How does a small helical protein hold on to a surface that is partly greasy and partly acidic? Our target, a bacterial SMI1/KNR4 family protein, posed that problem. Its site mixed aromatic and aliphatic side chains with exposed loop backbone and several carboxylates, so a binder had to cover the hydrophobic parts while satisfying the polar groups beside them.

The target sequence: MANAFDKYLSSLELNDPASIDEIENAEKTLEVTLPSSYKEFLRTSNGAEGDIGENFYLMLWKVDELAELNEAYGVDEFAEGLLLIGSDGGDIAFGFDKRTAMMNIIAVPFIGMSLEEVKRAGGDFVDFLKNLYEGAEF

The starting design, a 68-residue minibinder that met the site with two helices: MSKKKKKELKRKIKIYILIMKILRIADRILKEMEKEGDPEASELREIIYELYKIVDKEFKKALKEAKQ

Predicted starting complex, target first:
Amino acid sequence: MANAFDKYLSSLELNDPASIDEIENAEKTLEVTLPSSYKEFLRTSNGAEGDIGENFYLMLWKVDELAELNEAYGVDEFAEGLLLIGSDGGDIAFGFDKRTAMMNIIAVPFIGMSLEEVKRAGGDFVDFLKNLYEGAEF
Amino acid sequence: MSKKKKKELKRKIKIYILIMKILRIADRILKEMEKEGDPEASELREIIYELYKIVDKEFKKALKEAKQ
Repeated sequence: MANAFDKYLSSLELNDPASIDEIENAEKTLEVTLPSSYKEFLRTSNGAEGDIGENFYLMLWKVDELAELNEAYGVDEFAEGLLLIGSDGGDIAFGFDKRTAMMNIIAVPFIGMSLEEVKRAGGDFVDFLKNLYEGAEF
Repeated sequence: MSKKKKKELKRKIKIYILIMKILRIADRILKEMEKEGDPEASELREIIYELYKIVDKEFKKALKEAKQ
């Protein structure tokens, strides 16, 4: 396989790759080291959007939009410790849990955003895509 | 896009962000009232969710236009 996530993204519309500089600038602005599997995705496609598996829609934001969107949605005020990276196109946001060294993927509602509403969505980015592709419930 | 249109769009985005923040705060307050058994709180929360969806949709649309 060319990379671990190509299968899961087969029905999504992809974007031009993010440059190494764009990713590093985002890490500096966000004050975080982004997980390797997510950075590998960004270097293939800077965000993506579409159906994943038979059960979910997935929107992954561009890397230079992360800081602006996390600020706009009030993540630090309502769910400090999360870094959102996308959504299901509706009411559910997806992101990293910065509170843990593993930076696992979580799901949280946009309107009822709080740490008590967080649900685990995957151990890493590839696992997260696999879970959505296979129709895992959150 | 003209300078005037860009400035108006940025103003809209700021307003949408403020509205979404207000709705989130209202939802937290209403959630506590709902836990205490207030049936009007539940009805108001449904309205808050619908308003949030509308504003969030317009916010995302405005962001997309601002980046074109």

All the structures and binding effects described here were computed, and none was measured. Each variant was built on the working design, the best up to that point, and compared with it.

## Position 52

Y52M, in the binder's second helix, lowered computed binding. The tyrosine had rested against target loop residues F110 and I111, while methionine reached only I111. A broad ring probably bridged the pair better than a flexible chain. Binder K60 gained a backbone hydrogen bond, but three first-helix contacts disappeared, and the starting design stayed in place.

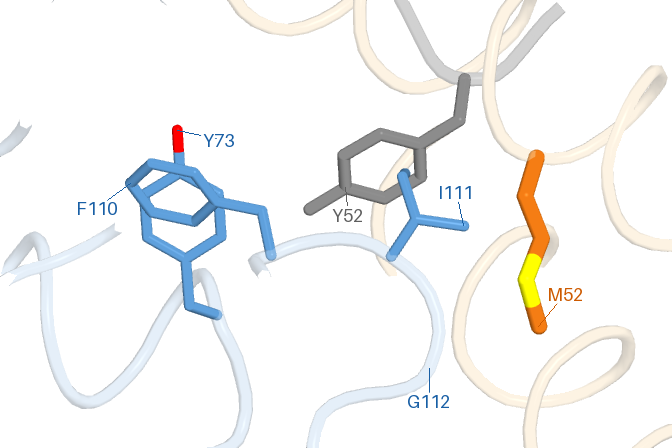
Y52M near target F110 and I111, with the old side chain gray, the new one orange and target residues blue. The close-ups each come from a single predicted structure, whose polar contacts are dashed; the text counts only contacts that most of the models share.

## Position 27

With D27L, in the first helix, the variant scored far below the working design. The aspartate had lain against target I111, so leucine might have seemed a natural partner. Yet no reliable bound structure emerged, which left no contacts to explain the drop.

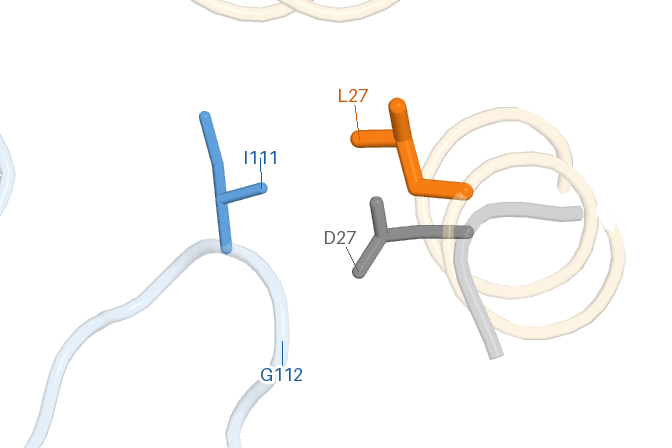
D27L beside target I111 and G112.

## Positions 24 and 67

R24H and K67Y together came out behind in the prediction. Binder R24 had hydrogen-bonded to the backbone of target Y73 and F110 while lying against Y73, F78 and I111. The shorter histidine made neither bond and touched only F78 and M113. On the second helix, tyrosine replaced the lysine's salt bridge to target E68 with a hydrogen bond and lost contact with E65. Either mutation could have carried the cost.

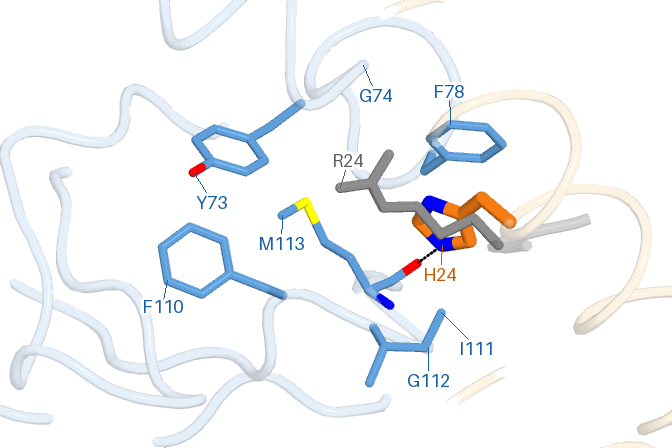
R24H among target Y73, F78, F110, I111 and M113.

## Position 28

Computed binding went down with R28L. This first-helix arginine had leaned on target F78 and hydrogen-bonded to the backbone of F78 and M113. Leucine, whose side chain cannot form such bonds, found no lasting contact, and the salt bridge from binder K53 to target D91 also went. The position seemed to need a polar group.

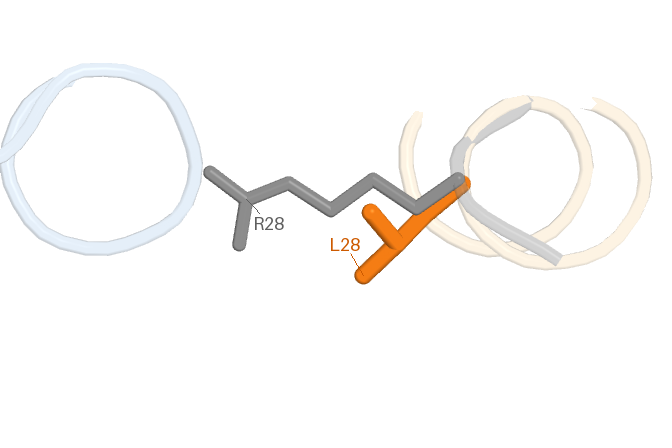
R28L with the old binder laid onto the new pose, and no target residue close enough to be drawn.

## Position 56

The D56S variant scored below the working design. From the second helix, aspartate had touched target Y73 and hydrogen-bonded to it. Serine made no stable contact, perhaps because it was too short, and the binder's K53 salt bridge was again lost.

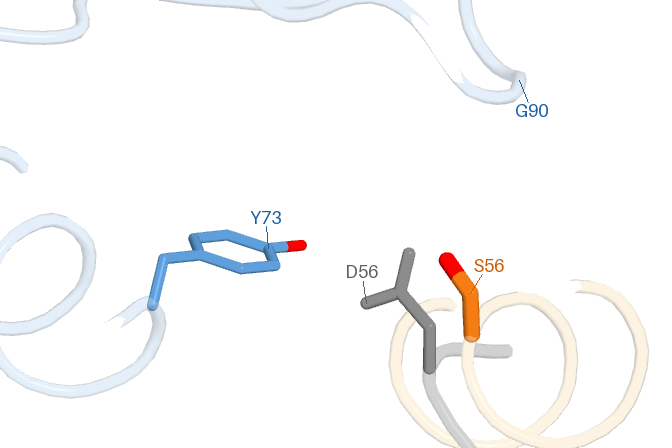
D56S near target Y73 and G90.

## Position 59

F59L came out far behind in the prediction. The phenylalanine, one turn further along, had covered L69, A72 and Y73 on a target helix. With leucine, the binder could not be placed with confidence. The ring's breadth was probably needed to span all three.

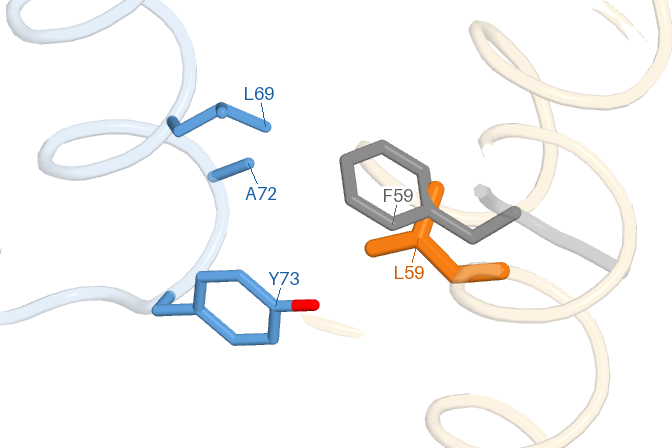
F59L facing target L69, A72 and Y73.

## Position 17

I17M sent computed binding down. Both side chains touched target A72, so the local contact did not explain it. Further along the first helix, however, binder K21, R24 and R28 each lost a contact, suggesting that the helix sat a little differently.

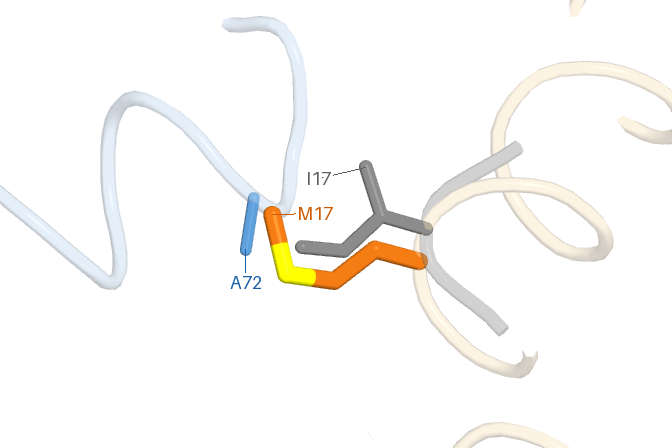
I17M next to target A72.

## Positions 28 and 52

Combining R28F with Y52M gave a variant that scored below the working design. Phenylalanine kept none of the arginine's contacts, and methionine again held target I111 without F110. The binder shifted, gaining contacts through its D56 and K60 but losing some through M20 and R24. Since Y52M had been unfavorable alone, the effect of R28F could not be separated out.

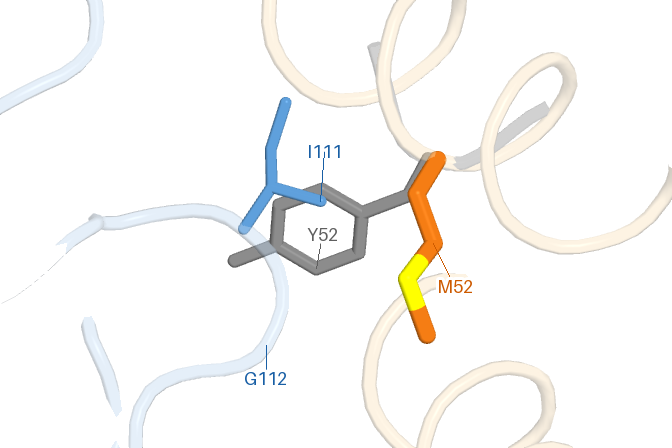
Y52M near target I111 and G112, with the old binder laid onto the new pose.

## Positions 48 and 49

I48M with Y49D made computed binding fall steeply. Both original second-helix residues had lain against target I111, and the variant had no dependable pose. A carboxylate beside that hydrophobic side chain may have been costly, but the methionine could also have been responsible.

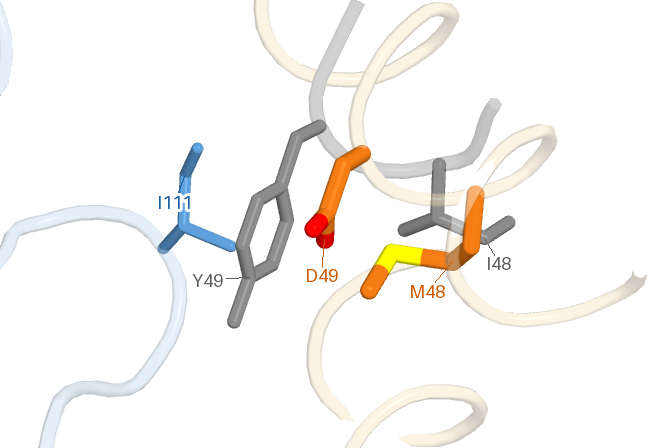
I48M and Y49D around target I111.

## Position 63

L63F came out ahead in the prediction. Late in the second helix, leucine had touched only target L69. Phenylalanine kept that contact and added E65 and E68. Glutamate has a short hydrocarbon stretch beneath its charge, and the larger ring probably made use of that surface. This variant became the working design.

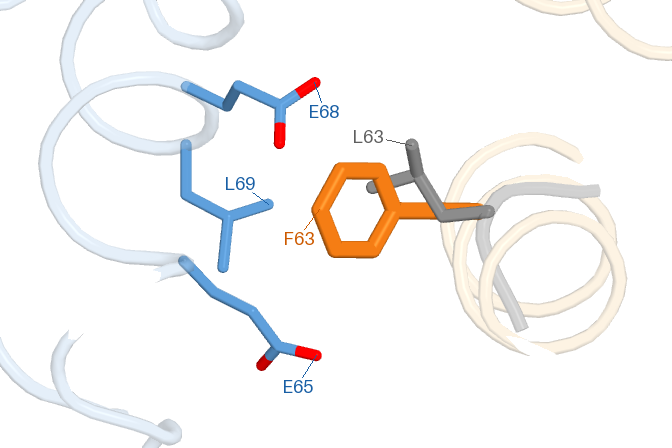
L63F against target E65, E68 and L69.

## Positions 27 and 49

D27Y together with Y49A raised computed binding. In the working design, D27 had only grazed target I111 and G112, whereas tyrosine settled against both. Alanine, meanwhile, gave up most of position 49's contact with I111. Binder R24 gained target M113 and binder K60 hydrogen-bonded to target Y73, although binder K31 lost its salt bridge to E116.

A flat ring may have suited the exposed backbone at glycine in a way that branched leucine had not, but neither mutation was tested alone. Both were carried forward.

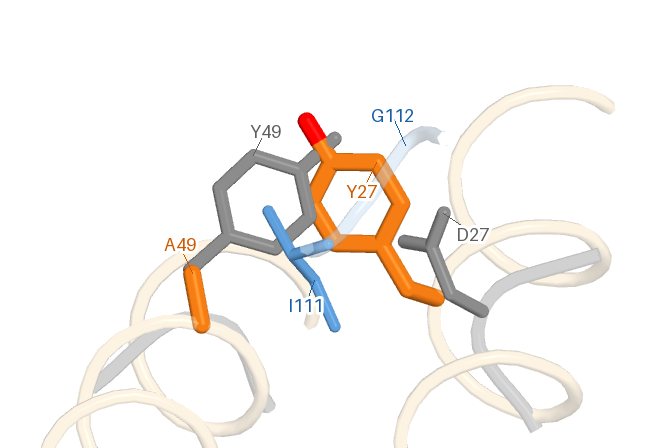
D27Y and Y49A by target I111 and G112.

## Position 63 again

F63Y left computed binding about level. The ring still lay on target E65 and L69, and its contact with E68 became a hydrogen bond. That bond may only have repaid the cost of taking the polar groups out of water. The working design kept phenylalanine.

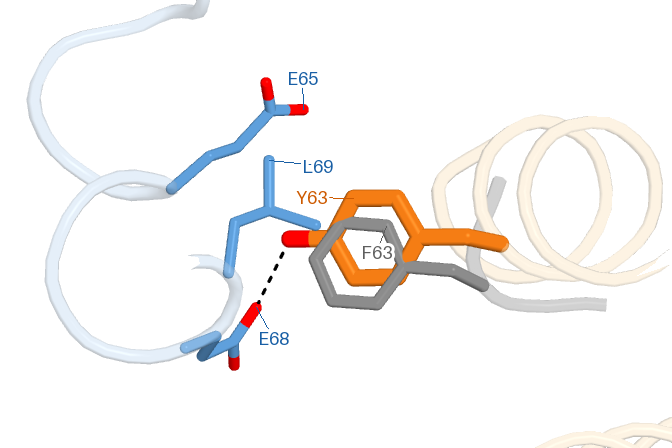
F63Y alongside target E65, E68 and L69.

## Positions 52 and 63

The pair Y52I and F63L scored far below the working design. Isoleucine, like methionine before it, touched target I111 but missed F110, and leucine scarcely reached L69. Binder K67 switched its salt bridge from target E68 to E65, and K60 lost its bond to Y73. Both mutations removed a ring, and the earlier single mutations suggested that each contributed.

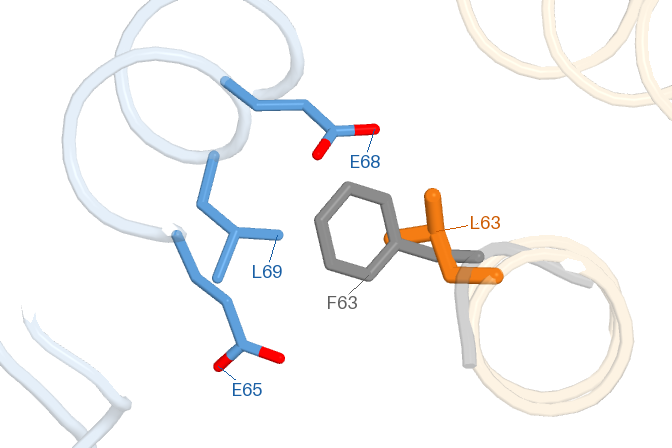
F63L near target E65, E68 and L69.

## Positions 52 and 56

Computed binding dropped sharply with Y52T and D56A. These smaller residues replaced the ring that had bridged target F110 and I111 and the carboxylate that had bonded to Y73. No credible pose was found. Losing two neighboring anchors was a plausible cause, though their shares were unknown.

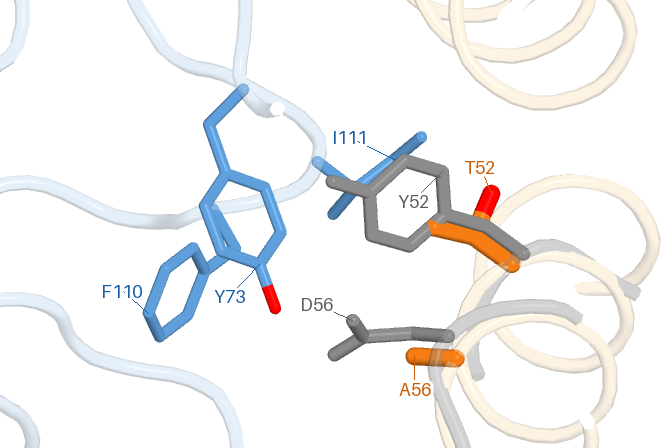
Y52T and D56A near target Y73, F110 and I111, with the variant laid onto the earlier design's pose.

## Positions 23 and 24

L23Y with R24A finished far behind in the prediction. Binder L23 had only brushed target I111, while R24 had made two backbone hydrogen bonds and touched F78, I111 and M113. The variant yielded no trustworthy complex. Removing so well connected an arginine was the likelier cause, but the added tyrosine could not be ruled out.

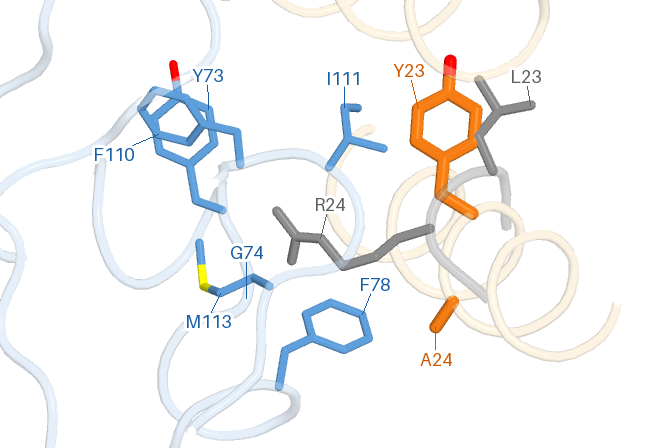
L23Y and R24A near target Y73, F78, F110 and I111.

## Position 28 again

R28H scored above the working design. By then, the arginine's contacts were just its hydrogen bonds to the backbone of target F78 and M113. Histidine kept the bond to M113 and laid its ring against F78 and G112. It probably succeeded by combining a compact ring with hydrogen bonding, which neither leucine nor phenylalanine had offered, although those were tested before binder Y27 arrived next door. The mutation was kept.

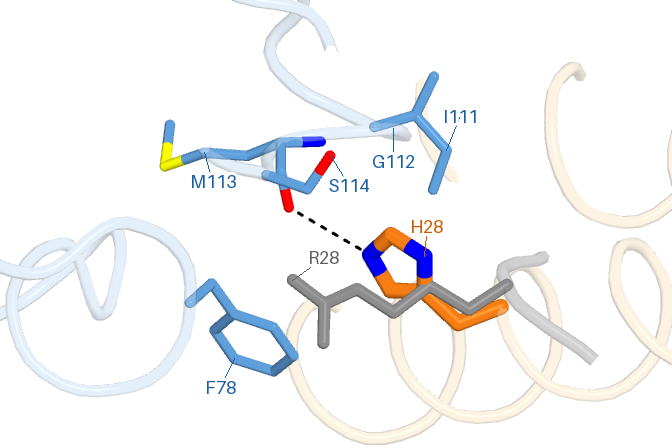
R28H among target F78, G112 and M113.

## What the target asked for

That last variant was the best overall. It carried D27Y, R28H, Y49A and L63F, had a confidently modelled interface, and scored far above the start in predicted binding.

Its sequence: MSKKKKKELKRKIKIYILIMKILRIAYHILKEMEKEGDPEASELREIIAELYKIVDKEFKKAFKEAKQ

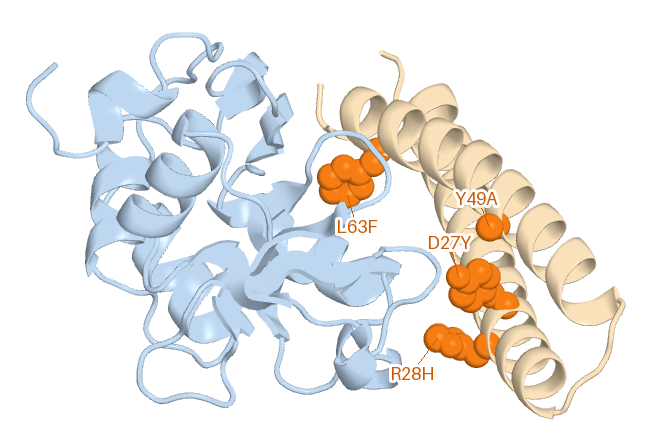
The whole final complex, with the target pale blue, the binder pale orange and the side chains that differ from the start as orange spheres.

The predictions favored aromatic rings along the binder's second helix: Y52 across target F110 and I111, F59 over L69, A72 and Y73, and phenylalanine or tyrosine at 63 against E65, E68 and L69. Between them, binder D56 supplied a hydrogen bond to target Y73.

On the first helix, they favored isoleucine over methionine at 17, and side chains that engaged the target's backbone: a long arginine at 24, histidine at 28 and tyrosine at 27. The evidence for R24 and Y27 came only from paired mutations, the latter with alanine at 49. Around the edge, binder K21, K31, K53 and K67 paired with target E77, E117, D91 and E68, though none was tested alone.

The predictions argued against trading those second-helix rings for aliphatic side chains, shortening residue 24 or 56, and putting leucine at 27 or a purely hydrophobic residue at 28. Greasiness alone was not enough: the favored side chains spanned several target residues or met a polar partner while they packed.